Mutating a nanobody against ribosomal protein uL22

The target was the bacterial large ribosomal subunit protein uL22: MAVKSIGRYVRVSPRKARLVIDMIRGRYVQEALDILRDSPKAVAKTIEKLVRVGIANAENTQDVSDVDTLYIKEAYVDQGPTMKRFRPRAMGRATRIRKRTSHITVILDEKP

The starting nanobody, numbered sequentially along its chain, was: QVQLVESGGGLVQAGGSLRLSCAASGRTFSIKTMAWFRQAPGKEREFVAAVNNHDFTYYADSVKGRFTISRDNAKNTVFLQMNSLKPEDTAVYYCAASLSYRGRRVAENYDYWGQGTQVTVSS

Computed backbone of the complex, before any changes:
Amino acid sequence: MAVKSIGRYVRVSPRKARLVIDMIRGRYVQEALDILRDSPKAVAKTIEKLVRVGIANAENTQDVSDVDTLYIKEAYVDQGPTMKRFRPRAMGRATRIRKRTSHITVILDEKP
Amino acid sequence: QVQLVESGGGLVQAGGSLRLSCAASGRTFSIKTMAWFRQAPGKEREFVAAVNNHDFTYYADSVKGRFTISRDNAKNTVFLQMNSLKPEDTAVYYCAASLSYRGRRVAENYDYWGQGTQVTVSS
Repeated sequence: MAVKSIGRYVRVSPRKARLVIDMIRGRYVQEALDILRDSPKAVAKTIEKLVRVGIANAENTQDVSDVDTLYIKEAYVDQGPTMKRFRPRAMGRATRIRKRTSHITVILDEKP
Repeated sequence: QVQLVESGGGLVQAGGSLRLSCAASGRTFSIKTMAWFRQAPGKEREFVAAVNNHDFTYYADSVKGRFTISRDNAKNTVFLQMNSLKPEDTAVYYCAASLSYRGRRVAENYDYWGQGTQVTVSS
């Protein structure tokens, strides 16, 4: 019954993503969606999309008839590639910029 | 604390369409689910359709494919678009609101009710 939803190469640091993921782990999906909608963090919209994709997949592929039984069984963030960029500066100089990325996994299942 | 007002009922020929509206006022931010129920004379009130504040929709088997529930996005108004109406759809239609996500098909789990609007489908 478990349904996995993954967002790869999300342009947010794993630490920032984990702050939001930790708030929804273990919750019913409707309550998780409440938390994500009310969150001021930009990554919450990305995580909301992942949860909604998981719900749709559960309805379509696992024959889940009642979305109200679905909960966030697992949720975690893996480190993605770090993007190294150069920003042009005056007099031919450049500043190195590091941008972290994340792979975000959400696993839904029905609660007994 | 919440008031619900239905509109849009009336008389229609079989195969026709009607659109019901339900406007909520008062402490509407606490509403999780809004639904339509119906009651034909001499029968118990039965579930028709529901939509929650995350836009998940639910339908009774008898109306699937013919009725569409929706809500206004800013919003305290829920609509029921009824297509391909049959004489057995004749009933008083009630709007209901719940403070929870669960038990949406059970009338006893709804906290607030409207006055009802008559829908009559003639053959």

All structures and effects on binding were estimated by modeling, and none was tested experimentally.

The predicted affinity for H54->T, in the binder's CDR2, was severely compromised. H54 had rested against target L33 and D34, hydrogen bonded to D34 and the backbone of target Q30, and reached target R52 through its own backbone. The mutant could not be placed reliably. Threonine was probably too short to replace a ring that supplied both packing and polar contacts.

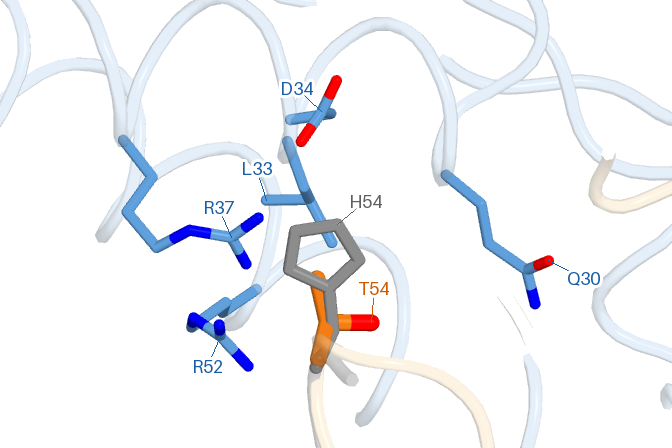
H54->T near target Q30, L33, D34, R37 and R52, with the old side chain gray, the new one orange and target residues blue. Dashes in these pictures mark polar contacts in a single prediction; the text counts only contacts that most of the models share.

Relative to the template, still the starting design, Y101->W in CDR3 made the nanobody a poorer predicted binder. Y101 had lain against target Q30 and D34 and hydrogen bonded to D34. The mutant's pose was uncertain, but tryptophan is bulkier and lacks the hydroxyl, and either difference could have mattered.

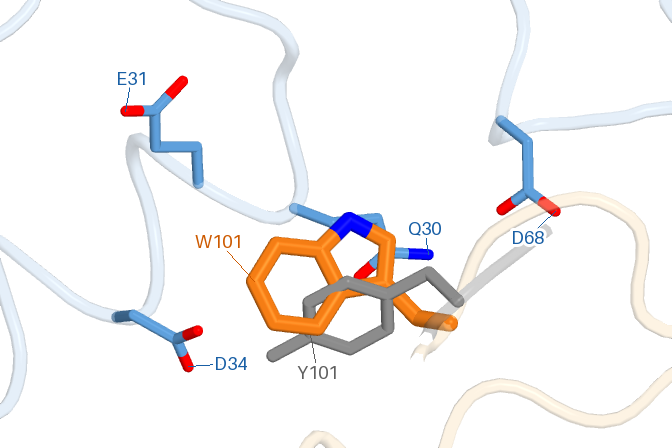
Y101->W with target Q30, E31, D34 and D68.

Upon F56->T in CDR2, the complex was predicted to form much less readily. F56 had covered target Q30, L33 and I55, a partly hydrophobic helical patch. No dependable pose emerged with threonine, whose small polar side chain presumably left that surface uncovered.

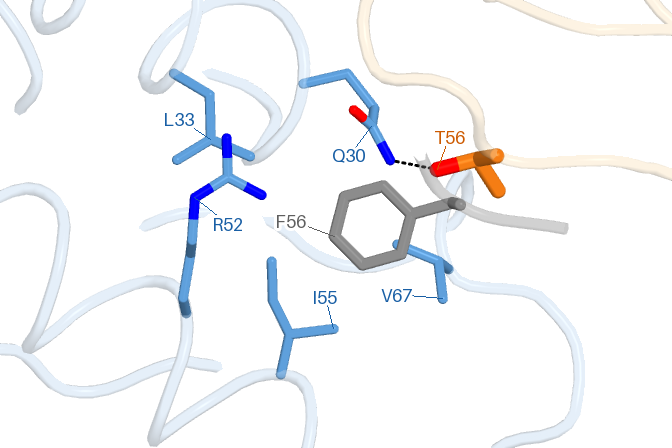
F56->T with target Q30, L33, R52, I55 and V67.

F56->H on the binder sent predicted binding down versus the template. This mutant also lacked a trustworthy pose. Histidine kept a flat ring, which may explain why it cost less than threonine, but it is smaller and more polar than phenylalanine, a likely mismatch for target L33 and I55.

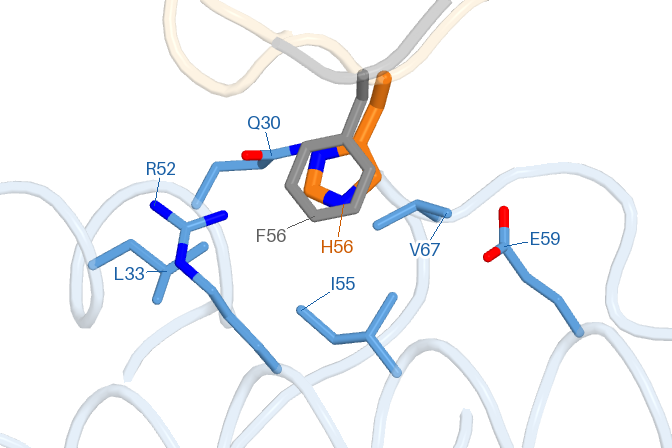
F56->H with target Q30, L33, R52, I55, E59 and V67.

The predicted affinity for N52->S in CDR2 was improved, and this mutant became the template. Serine kept the hydrogen bond that asparagine had made to target Q30. Nearby, binder H54 gained packing against Q30 and binder F56 reached target V67, although the H54 backbone lost its bond to target R52. The smaller side chain may have let the loop settle closer.

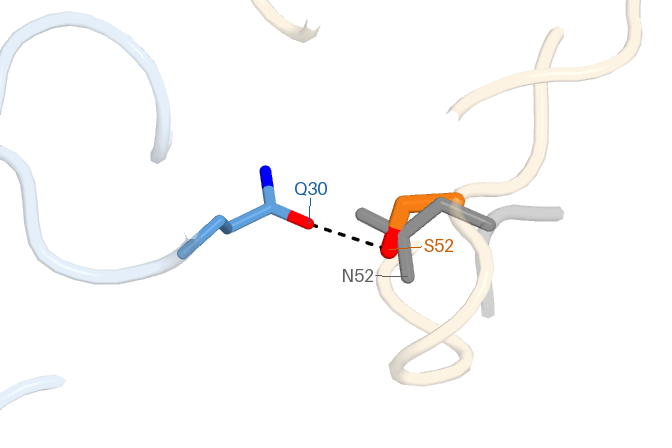
N52->S beside target Q30.

Relative to the new template, R105->H in CDR3 made an equivalent predicted binder and was not kept. Arginine had only grazed target D66, and histidine made no lasting contact, so there was apparently little to lose. Elsewhere, binder H54 recovered its backbone bond to target R52 and binder R104 formed a salt bridge with D66, without net benefit.

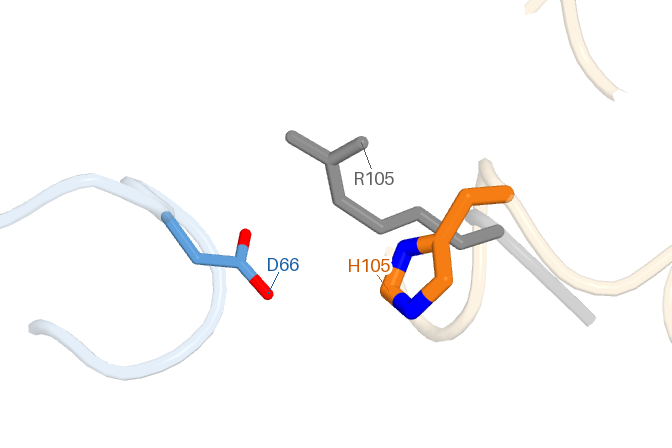
R105->H beside target D66.

Upon R104->K in CDR3, the complex was predicted to form more readily, and the mutation was carried forward. R104 had paired with target D66 and D68 in the starting design, but in the template it merely brushed target Q30 and D68. Lysine formed a salt bridge with D68. Both residues are positive, so the gain probably came from how the shorter lysine placed its charge.

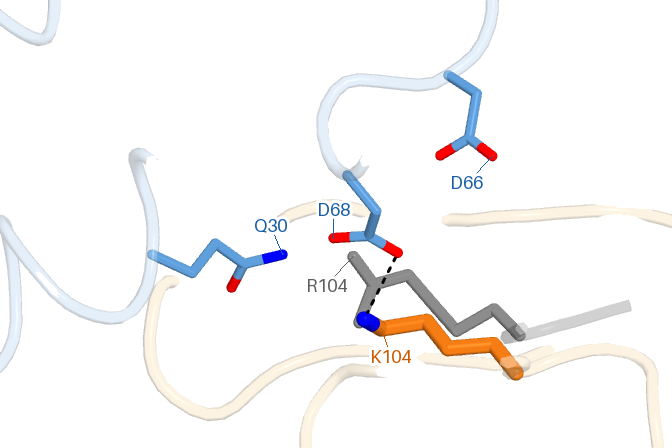
R104->K with target Q30, D66 and D68.

S100->R in the binder's CDR3 brought predicted binding up versus the template, and it joined N52->S and R104->K. Neither serine nor arginine touched the target consistently, and binder N53 actually lost its hydrogen bond to target D34 and its backbone bond to target R37. The contacts did not explain the gain.

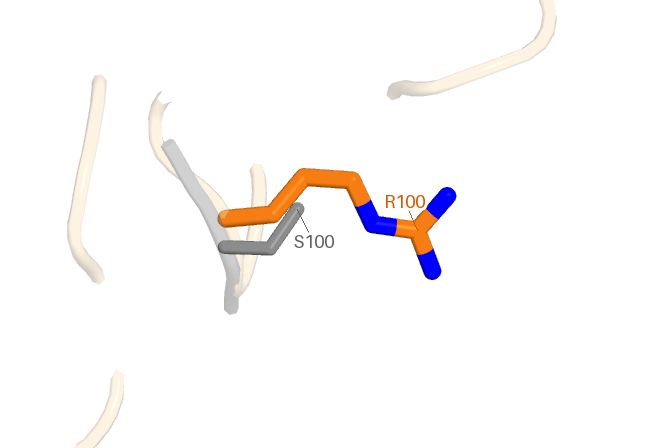
S100->R, with no target residue close enough to be drawn.

The predicted affinity for F56->I was severely compromised. In the template, F56 spanned target Q30, L33, I55 and V67, whereas isoleucine retained Q30 and V67 but lost L33 and I55. Hydrophobicity alone was evidently insufficient. Together with the threonine and histidine mutants, this suggested a need for a broad, nonpolar ring.

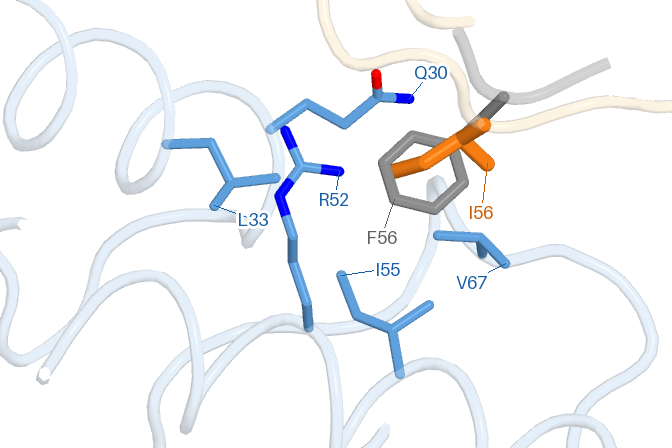
F56->I with target Q30, L33, R52, I55 and V67.

Relative to the template, R102->M in CDR3 made a far poorer predicted binder. R102 had leaned against Y28 in a target loop. Methionine lay against target D68 instead, and binder H54 lost a hydrogen bond to the backbone of target D34. The flat, charged end of arginine can pair well with an aromatic ring, and a neutral chain beside an aspartate was probably a poor exchange.

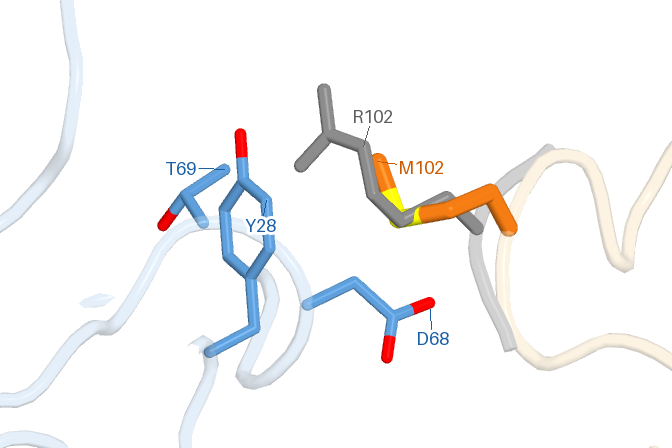
R102->M with target Y28, D68 and T69.

Upon S52->T, the complex was predicted to form less readily. Threonine preserved the hydrogen bond to target Q30 and added packing against it, while binder Y58 gained contact with target D66. These additions did not account for the decline, although the branched side chain may have fitted awkwardly.

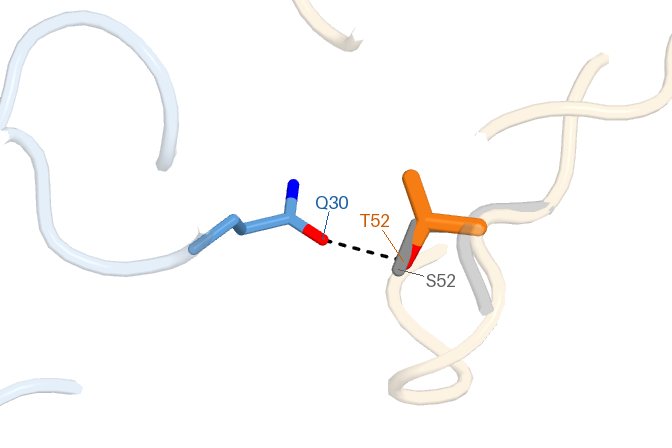
S52->T beside target Q30.

K104->R on the binder took predicted binding down versus the template. Lysine by now formed salt bridges with both target D66 and D68, and the restored arginine held only D68. This agreed with the earlier exchange and suggested that lysine fitted the acidic pair better.

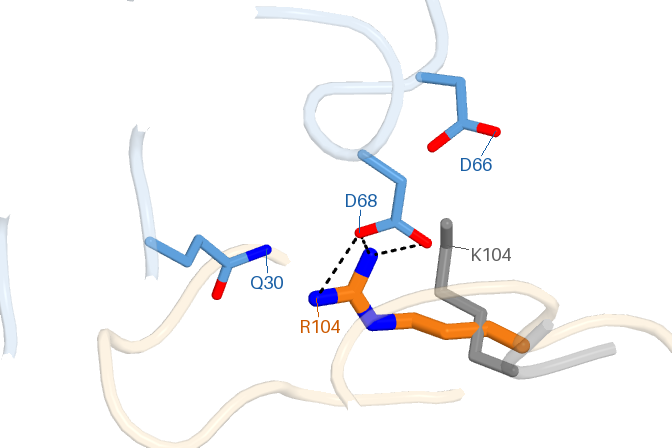
K104->R with target Q30, D66 and D68.

The predicted affinity for S52->A was severely compromised. Without the hydroxyl, the hydrogen bond to target Q30 gave way to a faint contact. Binder H54 also lost its packing against Q30, and binder K104 its salt bridge with target D66. The bond from position 52 seemed to help seat the wider interface.

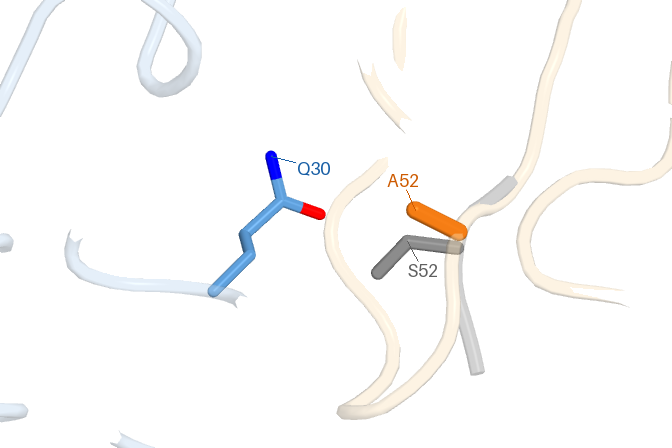
S52->A beside target Q30.

Relative to the template, S52->N made an equivalent predicted binder, and serine stayed. Asparagine maintained the hydrogen bond to target Q30, and binder R102 gained a salt bridge with target E31. The earlier advantage of serine thus did not recur with R100 and K104 present, and may have depended on the surrounding sequence.

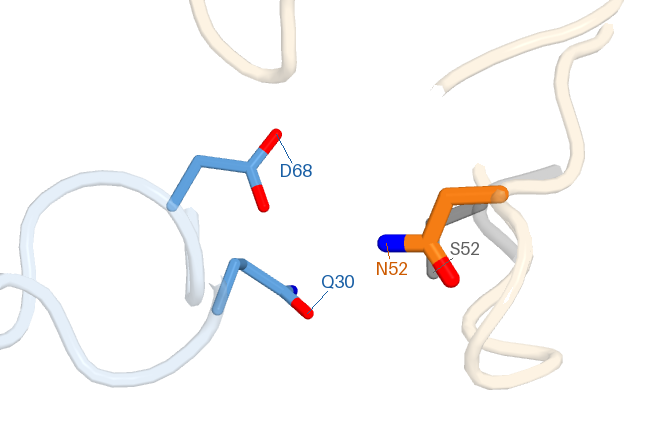
S52->N with target Q30 and D68.

Upon H54->E, the complex was predicted to form much less readily. In the template, H54 nestled among target Q30, L33, D34 and R37, with hydrogen bonds to Q30, D34 and R52. The mutant's placement was unreliable. Like threonine, glutamate lacked the ring, and it would also have brought a negative charge close to D34.

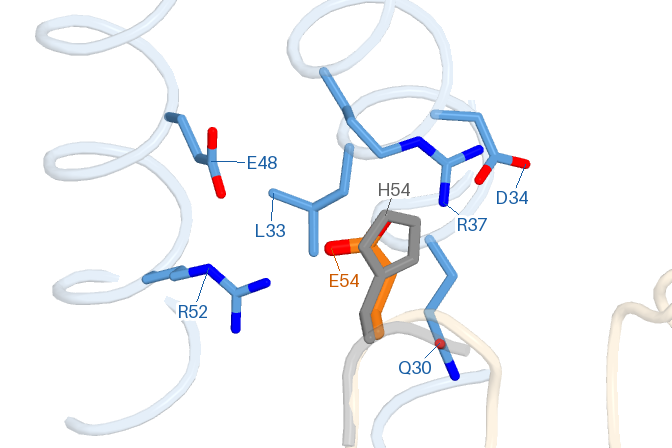
H54->E laid onto the earlier design's pose, with target Q30, L33, D34, R37, E48 and R52.

N53->S in the binder's CDR2 left predicted binding flat versus the template and was not adopted. Asparagine had only skimmed target Q30, D34 and R37, and serine skimmed D34 and R37. With such light contact, the position apparently contributed little.

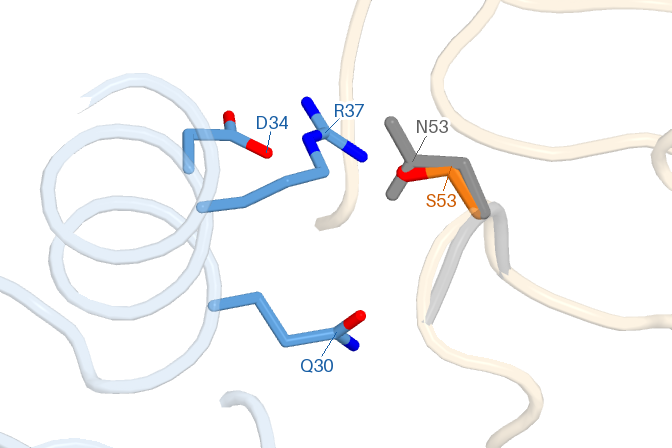
N53->S with target Q30, D34 and R37.

The best design carried N52->S/S100->R/R104->K, had a confidently modeled interface, and was predicted to bind far better than the start: QVQLVESGGGLVQAGGSLRLSCAASGRTFSIKTMAWFRQAPGKEREFVAAVSNHDFTYYADSVKGRFTISRDNAKNTVFLQMNSLKPEDTAVYYCAASLRYRGKRVAENYDYWGQGTQVTVSS

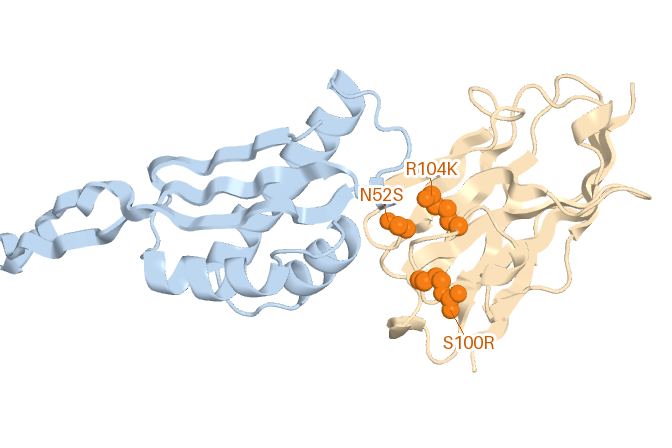
The final complex, with the target pale blue, the binder pale orange and side chains that differ from the start as orange spheres.

The predictions favored a binder centered on the target helix bearing Q30, L33 and D34. Binder position 54 needed histidine for combined packing and hydrogen bonding, and position 56 needed phenylalanine to span target L33, I55 and V67. Position 52 called for an unbranched hydrogen-bonding partner for target Q30, with serine matching or beating asparagine. Tyrosine was preferred at binder 101 against target D34. Binder K32 paired with D34 and binder Y58 bonded to target Q30 and D68, though neither was mutated.

Beside that helix, the predictions favored arginine at binder 102 against target Y28 and lysine at 104 against target D66 and D68. Arginine at binder 100 helped for unexplained reasons, while 53 and 105 each tolerated the one substitution tried. They argued against replacing the rings at binder 54 and 56, enlarging 101, neutralizing 102, and adding a branch or removing the hydrogen bond at 52.